Student: The target is a YlxR domain-containing protein from Chloroflexota, and the site is a largely helical surface with several charged side chains.

The target sequence: MKGASRPDRSTAVTQTAKKKKGPRQKHVPQRTCVACRHTDAKRTLIRLVRDADARVHIDPTGKRNGRGAYLCNDPACWDQALRRHALERALRVSALHPDDLAALEAYARTLPSVTGVK

The starting antibody Fv, numbered sequentially along each chain: VH: EVQLVESGGGLVKPGGSLRLSCAASGFTFSSYYMHWVRQTPEKRLEWVATISKYSILTYFPDSVKGRFTISRDNAKNSLYLQMNSLRAEDTAVYYCARLDYDTPENPSEGLDVWGQGTTVTVSS VL: DIVMTQTPLSLSVTPGQPASISCKSSQRLVDSDGNIYLNWYLQKPGQSPQLLIYYASKRFSGVPDRFSGSGSGTDFTLKISRVEAEDVGVYYCMQTDQYPQTFGGGTKVEIK

This is the structural model for those sequences.
Amino acid sequence: MKGASRPDRSTAVTQTAKKKKGPRQKHVPQRTCVACRHTDAKRTLIRLVRDADARVHIDPTGKRNGRGAYLCNDPACWDQALRRHALERALRVSALHPDDLAALEAYARTLPSVTGVK
Amino acid sequence: EVQLVESGGGLVKPGGSLRLSCAASGFTFSSYYMHWVRQTPEKRLEWVATISKYSILTYFPDSVKGRFTISRDNAKNSLYLQMNSLRAEDTAVYYCARLDYDTPENPSEGLDVWGQGTTVTVSS
Amino acid sequence: DIVMTQTPLSLSVTPGQPASISCKSSQRLVDSDGNIYLNWYLQKPGQSPQLLIYYASKRFSGVPDRFSGSGSGTDFTLKISRVEAEDVGVYYCMQTDQYPQTFGGGTKVEIK
Repeated sequence: MKGASRPDRSTAVTQTAKKKKGPRQKHVPQRTCVACRHTDAKRTLIRLVRDADARVHIDPTGKRNGRGAYLCNDPACWDQALRRHALERALRVSALHPDDLAALEAYARTLPSVTGVK
Repeated sequence: EVQLVESGGGLVKPGGSLRLSCAASGFTFSSYYMHWVRQTPEKRLEWVATISKYSILTYFPDSVKGRFTISRDNAKNSLYLQMNSLRAEDTAVYYCARLDYDTPENPSEGLDVWGQGTTVTVSS
Repeated sequence: DIVMTQTPLSLSVTPGQPASISCKSSQRLVDSDGNIYLNWYLQKPGQSPQLLIYYASKRFSGVPDRFSGSGSGTDFTLKISRVEAEDVGVYYCMQTDQYPQTFGGGTKVEIK
């Protein structure tokens, strides 16, 4: 996996990944993890959304109204984003509400570990 | 004004336990990740533990994982390190340290405030 | 684990002369947000470590401009343009790019 499981920043692929059109769907937006910057139209990314009251929610269906940001289903990305304030920047909030931060941390703990740090 | 003060160090036999405390003052404690870092007699610095703002995420190196527990009480502005199954190589000065809280544009991850340290000696 | 190697182990410097300390990491310190999470600390005799440099090159608040950091990838340098008596102590680099976070072995700076 060394140097191959995720592109490093010097080799990151930034191309638009449109699938060949079937009869159903046309416009799949590119989604980028705010932590590792991985971009893949098919990658399962977890959406986080800011509502009108500046509260932040985990939005697994992608249907909640508001400004969105995405993280990989990878606890390392969640640790990096929470520790480095990537969500505050992406969602344009000055700080995460304490209850929202606690919920985000709790969700991150449920993700399968890939590093064994914890 | 910003201050961290460790306590609870002492002499303990191998296999023993010790609990360290760190009292924080002069800043909003609950807004910061906190670390424990130790300095060996050879003057090497080693990261020992990290805890998130609300205690939900904790991290340890393999050398102490399973033996050490980190906790915090945000209402009391206090950080703790429970050390079990102590070994001679755990002998060190233990510091608590604050991870620098920057704006979202500048998350430095520097340890900008350190306590004075508390000494743990593990010896027969 | 990322091993951080500092050289030299010690320096003896005439007051007013420059000093340079090298820190090499066993892996590239590659950062997705454009920052390099490499810090420098000074531990003066009898004191706790204090932060000098973050992001490899940015001076922490209150640090004199005679201190400068540089480098990228695996090679990092701390320079003191004119060493003063108050700069005596042990300098450590630290990476926080990956867990476990790791320090260099330290470089002792003395005045001769």

How do they meet?

Tutor: Heavy CDR2 lies against the target helix carrying Glu105 and Arg109, while heavy CDR3 and the light chain gather around target Arg83, Arg84 and His85. All structures and binding changes here are computed predictions, unconfirmed by measurement.

Student: What happens with heavy Leu57 to Asp and heavy Tyr101 to Asn?

Tutor: The pair is expected to hurt, so the start stays. Heavy Leu57 rests against target Glu105, Ala108 and Arg109, and heavy Tyr101 against target His85. The variant cannot be placed reliably, though an acid beside target Glu105 is a plausible problem.

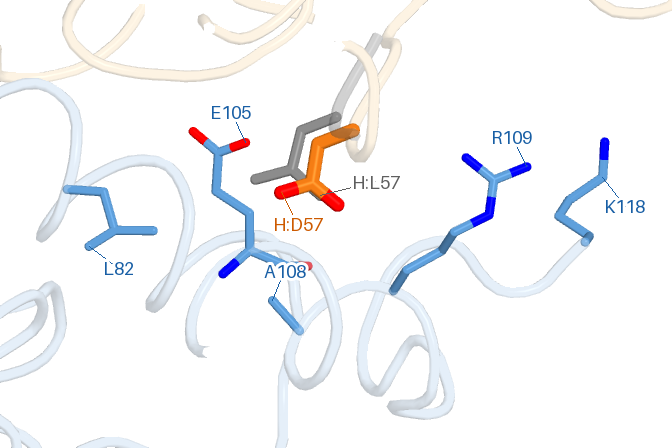
Heavy Leu57 (gray) to Asp (orange), with target Leu82, Glu105, Ala108 and Arg109 in blue. In every panel, a dashed line is a polar contact in that particular model; the text counts only contacts that most of the models share.

Student: What about heavy Tyr33 to Leu with heavy Pro104 to Asn?

Tutor: This round is predicted to be harmful, and the start stays again. The original rings lean on target Arg83 and His85, respectively. With no dependable pose for the variant, contacts cannot explain the loss.

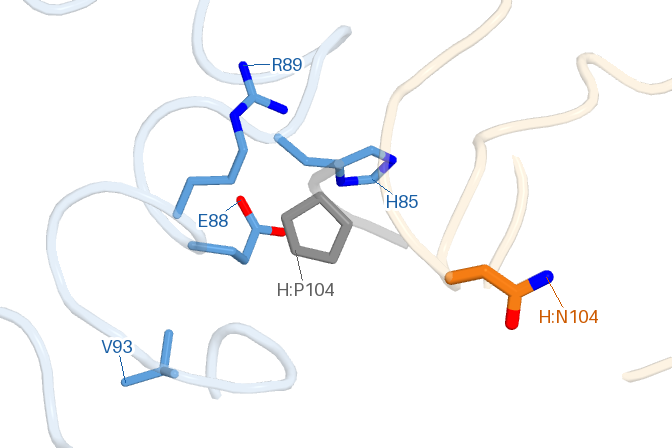
Heavy Pro104 to Asn, laid onto the earlier design's pose, near target His85, Glu88 and Arg89.

Student: And heavy Ile56 to Phe?

Tutor: That design is far more likely to bind, by the model, and becomes the best design so far. Phe keeps Ile's contacts with target Glu105, Ala106 and Arg109, and the backbones of heavy Phe56 and Lys53 gain hydrogen bonds to that glutamate. Losing Ile's branch near the backbone may let the loop settle better.

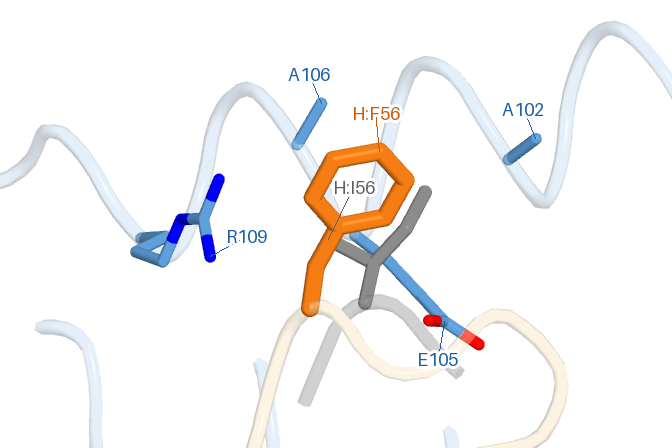
Heavy Ile56 to Phe, beside target Glu105, Ala106 and Arg109.

Student: How do heavy Tyr59 to Arg and heavy Tyr101 to Thr fare?

Tutor: They are expected to help, and both carry forward. Heavy position 59 trades contact with target Asp79 for target Val117. Where heavy Tyr101 lay against target His85, Thr makes a backbone hydrogen bond to it and touches target Arg83. The smaller residue may fit more closely, but neither swap can be credited alone.

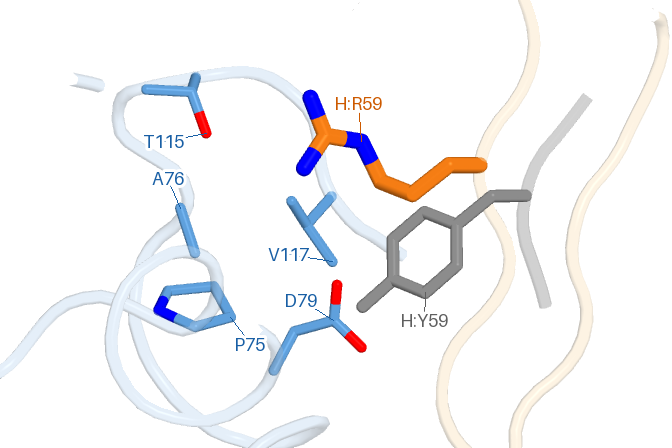
Heavy Tyr59 to Arg, with target Ala76, Asp79 and Val117.

Student: What of heavy Ser55 to Trp plus heavy Pro104 to Gln?

Tutor: They are expected to hurt badly and are dropped. Ser only grazes the target helix, whereas Trp presses on target Glu105, Ala108 and Arg109. Gln loses Pro's contacts with target His85 and Arg89. The antibody shifts, and heavy Ser52 and Lys53 lose their hydrogen bonds to target Glu105, perhaps because Trp crowds the loop.

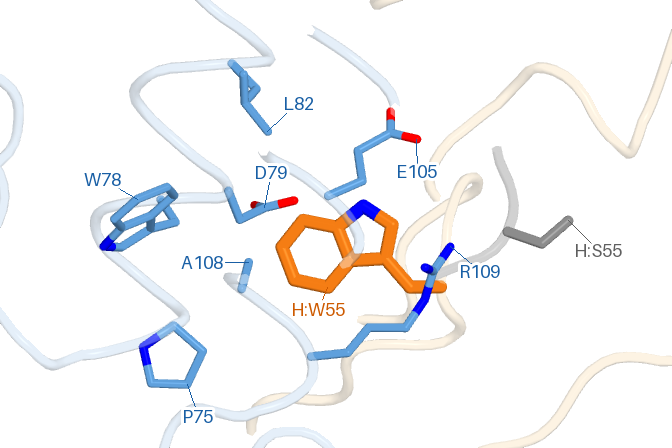
Heavy Ser55 to Trp, with target Glu105, Ala108 and Arg109.

Student: And heavy Phe56 to Gln with heavy Pro107 to Gln?

Tutor: The pair is predicted to be harmless but no better, so neither stays. Heavy Gln56 keeps Phe's contacts, including the backbone hydrogen bond, and heavy Gln107 still meets target Arg84 and His85. This suggests that heavy position 56 needs no aromatic ring. Like Phe, Gln lacks Ile's early branch.

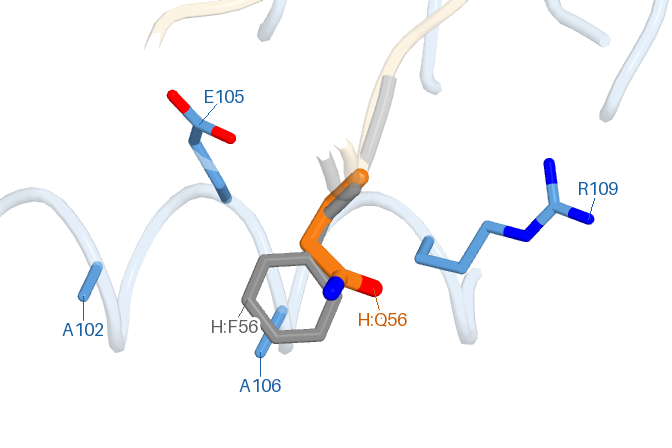
Heavy Phe56 to Gln, beside target Glu105, Ala106 and Arg109.

Student: What follows from heavy Tyr33 to Gly and light Asp97 to Glu?

Tutor: The variant is far less likely to bind, by the model, and is set aside. Gly gives up Tyr's hydrogen bond to target Asp79 and its packing against target Arg83. Light Glu97 only brushes target Arg84, losing a backbone hydrogen bond. The pose moves, and either loss could contribute.

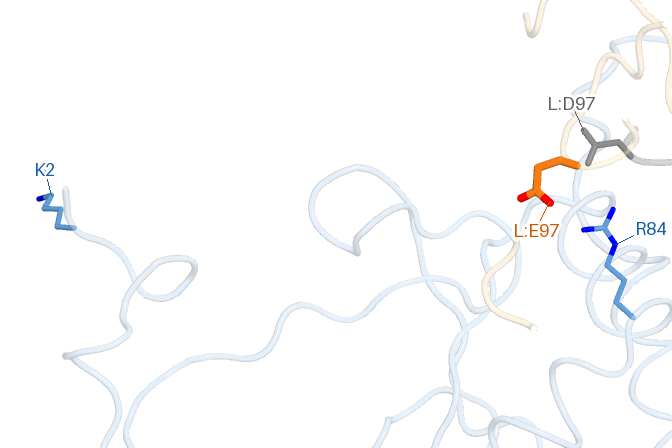
Light Asp97 to Glu, with target Lys2 and Arg84.

Student: How about heavy Leu57 to Lys alone?

Tutor: It is predicted to be very harmful, so Leu stays. Leu sits among target Asp79, Glu105, Ala108 and Arg109, while the Lys variant has no trustworthy placement. Both charges have now fared poorly here, Asp as part of a pair. The spot probably prefers a nonpolar group against alanine and the carbon stems of its charged neighbours.

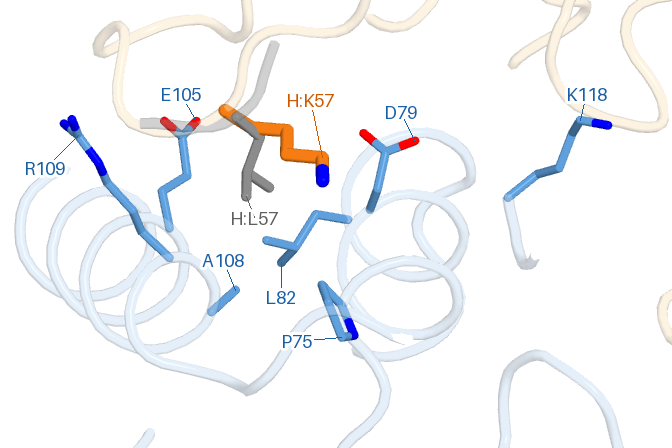
Heavy Leu57 to Lys, with target Asp79, Glu105, Ala108 and Arg109.

Student: And heavy Ser52 to Gly with light Gln98 to Asn?

Tutor: This round is expected to hurt a great deal and is discarded. Gly lacks Ser's hydroxyl and loses its hydrogen bond to target Glu105, and the backbone bond from heavy Phe56 goes too. Light position 98, previously without a stable partner, now touches target Lys118. The lost bonds seem the likelier cause.

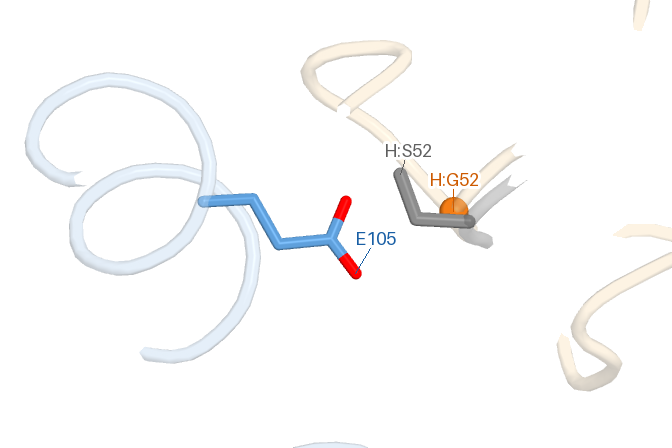
Heavy Ser52 to Gly, beside target Glu105.

Student: What does heavy Tyr33 to Ile do?

Tutor: By the model, it leaves the design far less likely to bind, so Tyr remains. Ile still touches target Arg83 but cannot hydrogen bond to target Asp79. Together with the Leu and Gly rounds, this suggests that nonpolar bulk cannot replace Tyr's ring and hydroxyl.

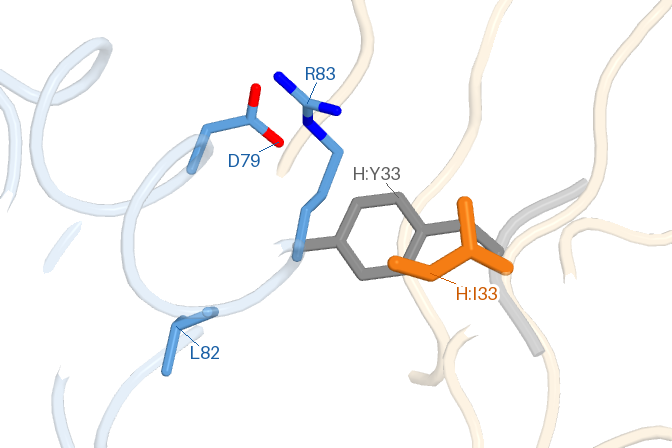
Heavy Tyr33 to Ile, with target Asp79, Leu82 and Arg83.

Student: What about heavy Pro104 to Ile and light Tyr99 to Ala?

Tutor: Together they are predicted to be about neutral, and neither is kept. Ile retains Pro's contacts with target His85 and Arg89 and adds target Glu88 and Ser94. Ala loses Tyr's hydrogen bonds to target Asp79 and Arg83. A gain and a loss may be cancelling.

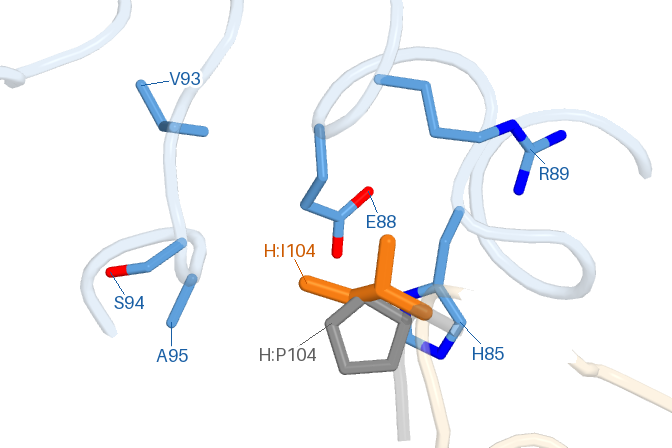
Heavy Pro104 to Ile, with target His85, Glu88, Arg89 and Ser94.

Student: And light Asp97 to Trp with light Tyr99 to Glu?

Tutor: These swaps are predicted to be very harmful and are dropped. Trp preserves the backbone hydrogen bond to target Arg84. Glu forms a salt bridge with target Arg83 but puts a negative charge near target Asp79, formerly Tyr's hydrogen-bond partner. Repulsion may outweigh the bridge, though Trp's bulk could also matter.

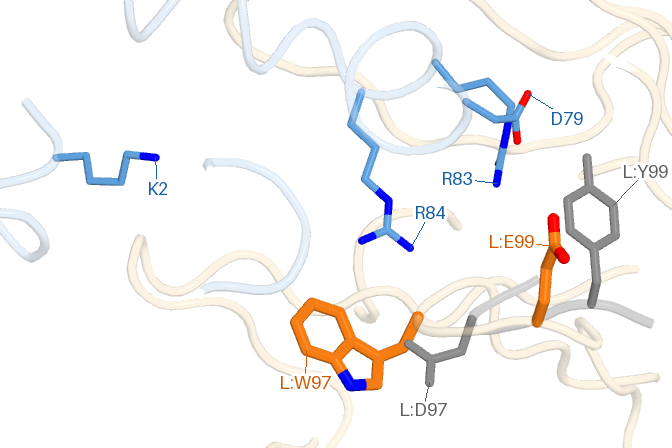
Light Tyr99 to Glu and light Asp97 to Trp, with target Asp79, Arg83 and Arg84.

Student: How does light Val30 to Glu fare?

Tutor: It is expected to make little difference, and the best design so far stands. Neither side chain stays in touch with the target, so the added charge presumably has no partner.

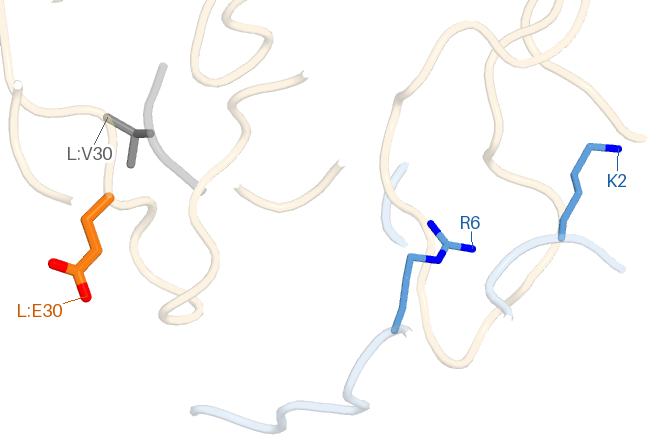
Light Val30 to Glu, with target Lys2 and Arg6.

Student: And heavy Ser55 to Gly with heavy Asp102 to Gly?

Tutor: The pair is predicted to be helpful, and both are kept. Glancing contacts become backbone hydrogen bonds, from heavy Gly55 to target Glu105 and from heavy Gly102 to target His85, although heavy Pro107 loses its packing. Glycine's flexibility may bring the loops closer, but the two contributions cannot be separated.

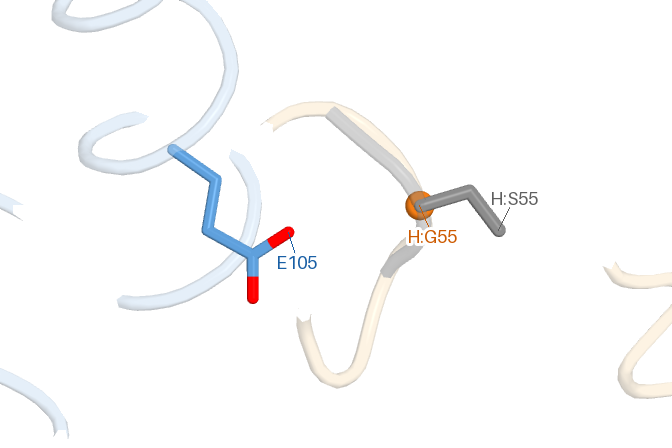
Heavy Ser55 to Gly, beside target Glu105.

Student: Which design is best overall?

Tutor: That one, carrying heavy Ser55 to Gly, Ile56 to Phe, Tyr59 to Arg, Tyr101 to Thr and Asp102 to Gly. By the model, it is far more likely to bind than the start, and its interface is confidently predicted.

Its sequence: VH: EVQLVESGGGLVKPGGSLRLSCAASGFTFSSYYMHWVRQTPEKRLEWVATISKYGFLTRFPDSVKGRFTISRDNAKNSLYLQMNSLRAEDTAVYYCARLDTGTPENPSEGLDVWGQGTTVTVSS VL: DIVMTQTPLSLSVTPGQPASISCKSSQRLVDSDGNIYLNWYLQKPGQSPQLLIYYASKRFSGVPDRFSGSGSGTDFTLKISRVEAEDVGVYYCMQTDQYPQTFGGGTKVEIK

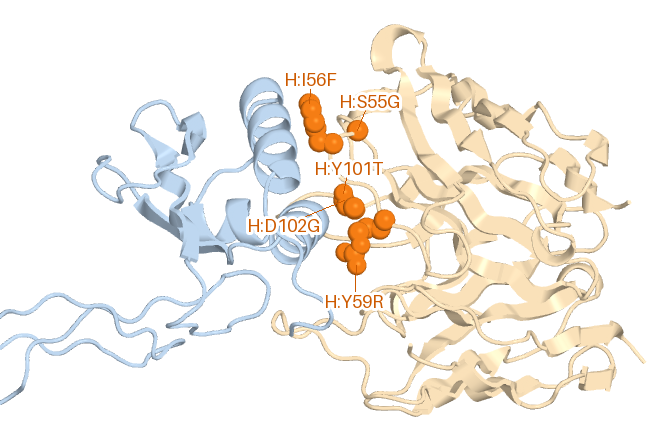
The whole final complex, with the target pale blue, the binder pale orange and side chains that differ from the start as orange spheres.

Student: So what does this target want from a binder?

Tutor: The predictions favor surrounding target Glu105 with hydrogen bonds, from heavy Ser52 and the backbone of heavy residues 53 to 56. That goes with a tiny residue at heavy 55, Phe or perhaps Gln at heavy 56, and nonpolar Leu at heavy 57. They also favor heavy Tyr33 spanning target Asp79 and Arg83, and small residues at heavy 101 and 102 whose backbones reach target His85. The best design keeps acids facing the arginines: heavy Glu109 pairs with target Arg83 and Arg84, and light Asp31 with target Arg84.

The predictions argue against charging heavy 57 or replacing heavy Tyr33. Less certainly, since these swaps came in pairs, they disfavor bulk at heavy 55, losing the hydroxyl of heavy Ser52, and an acid at light 99 beside target Asp79.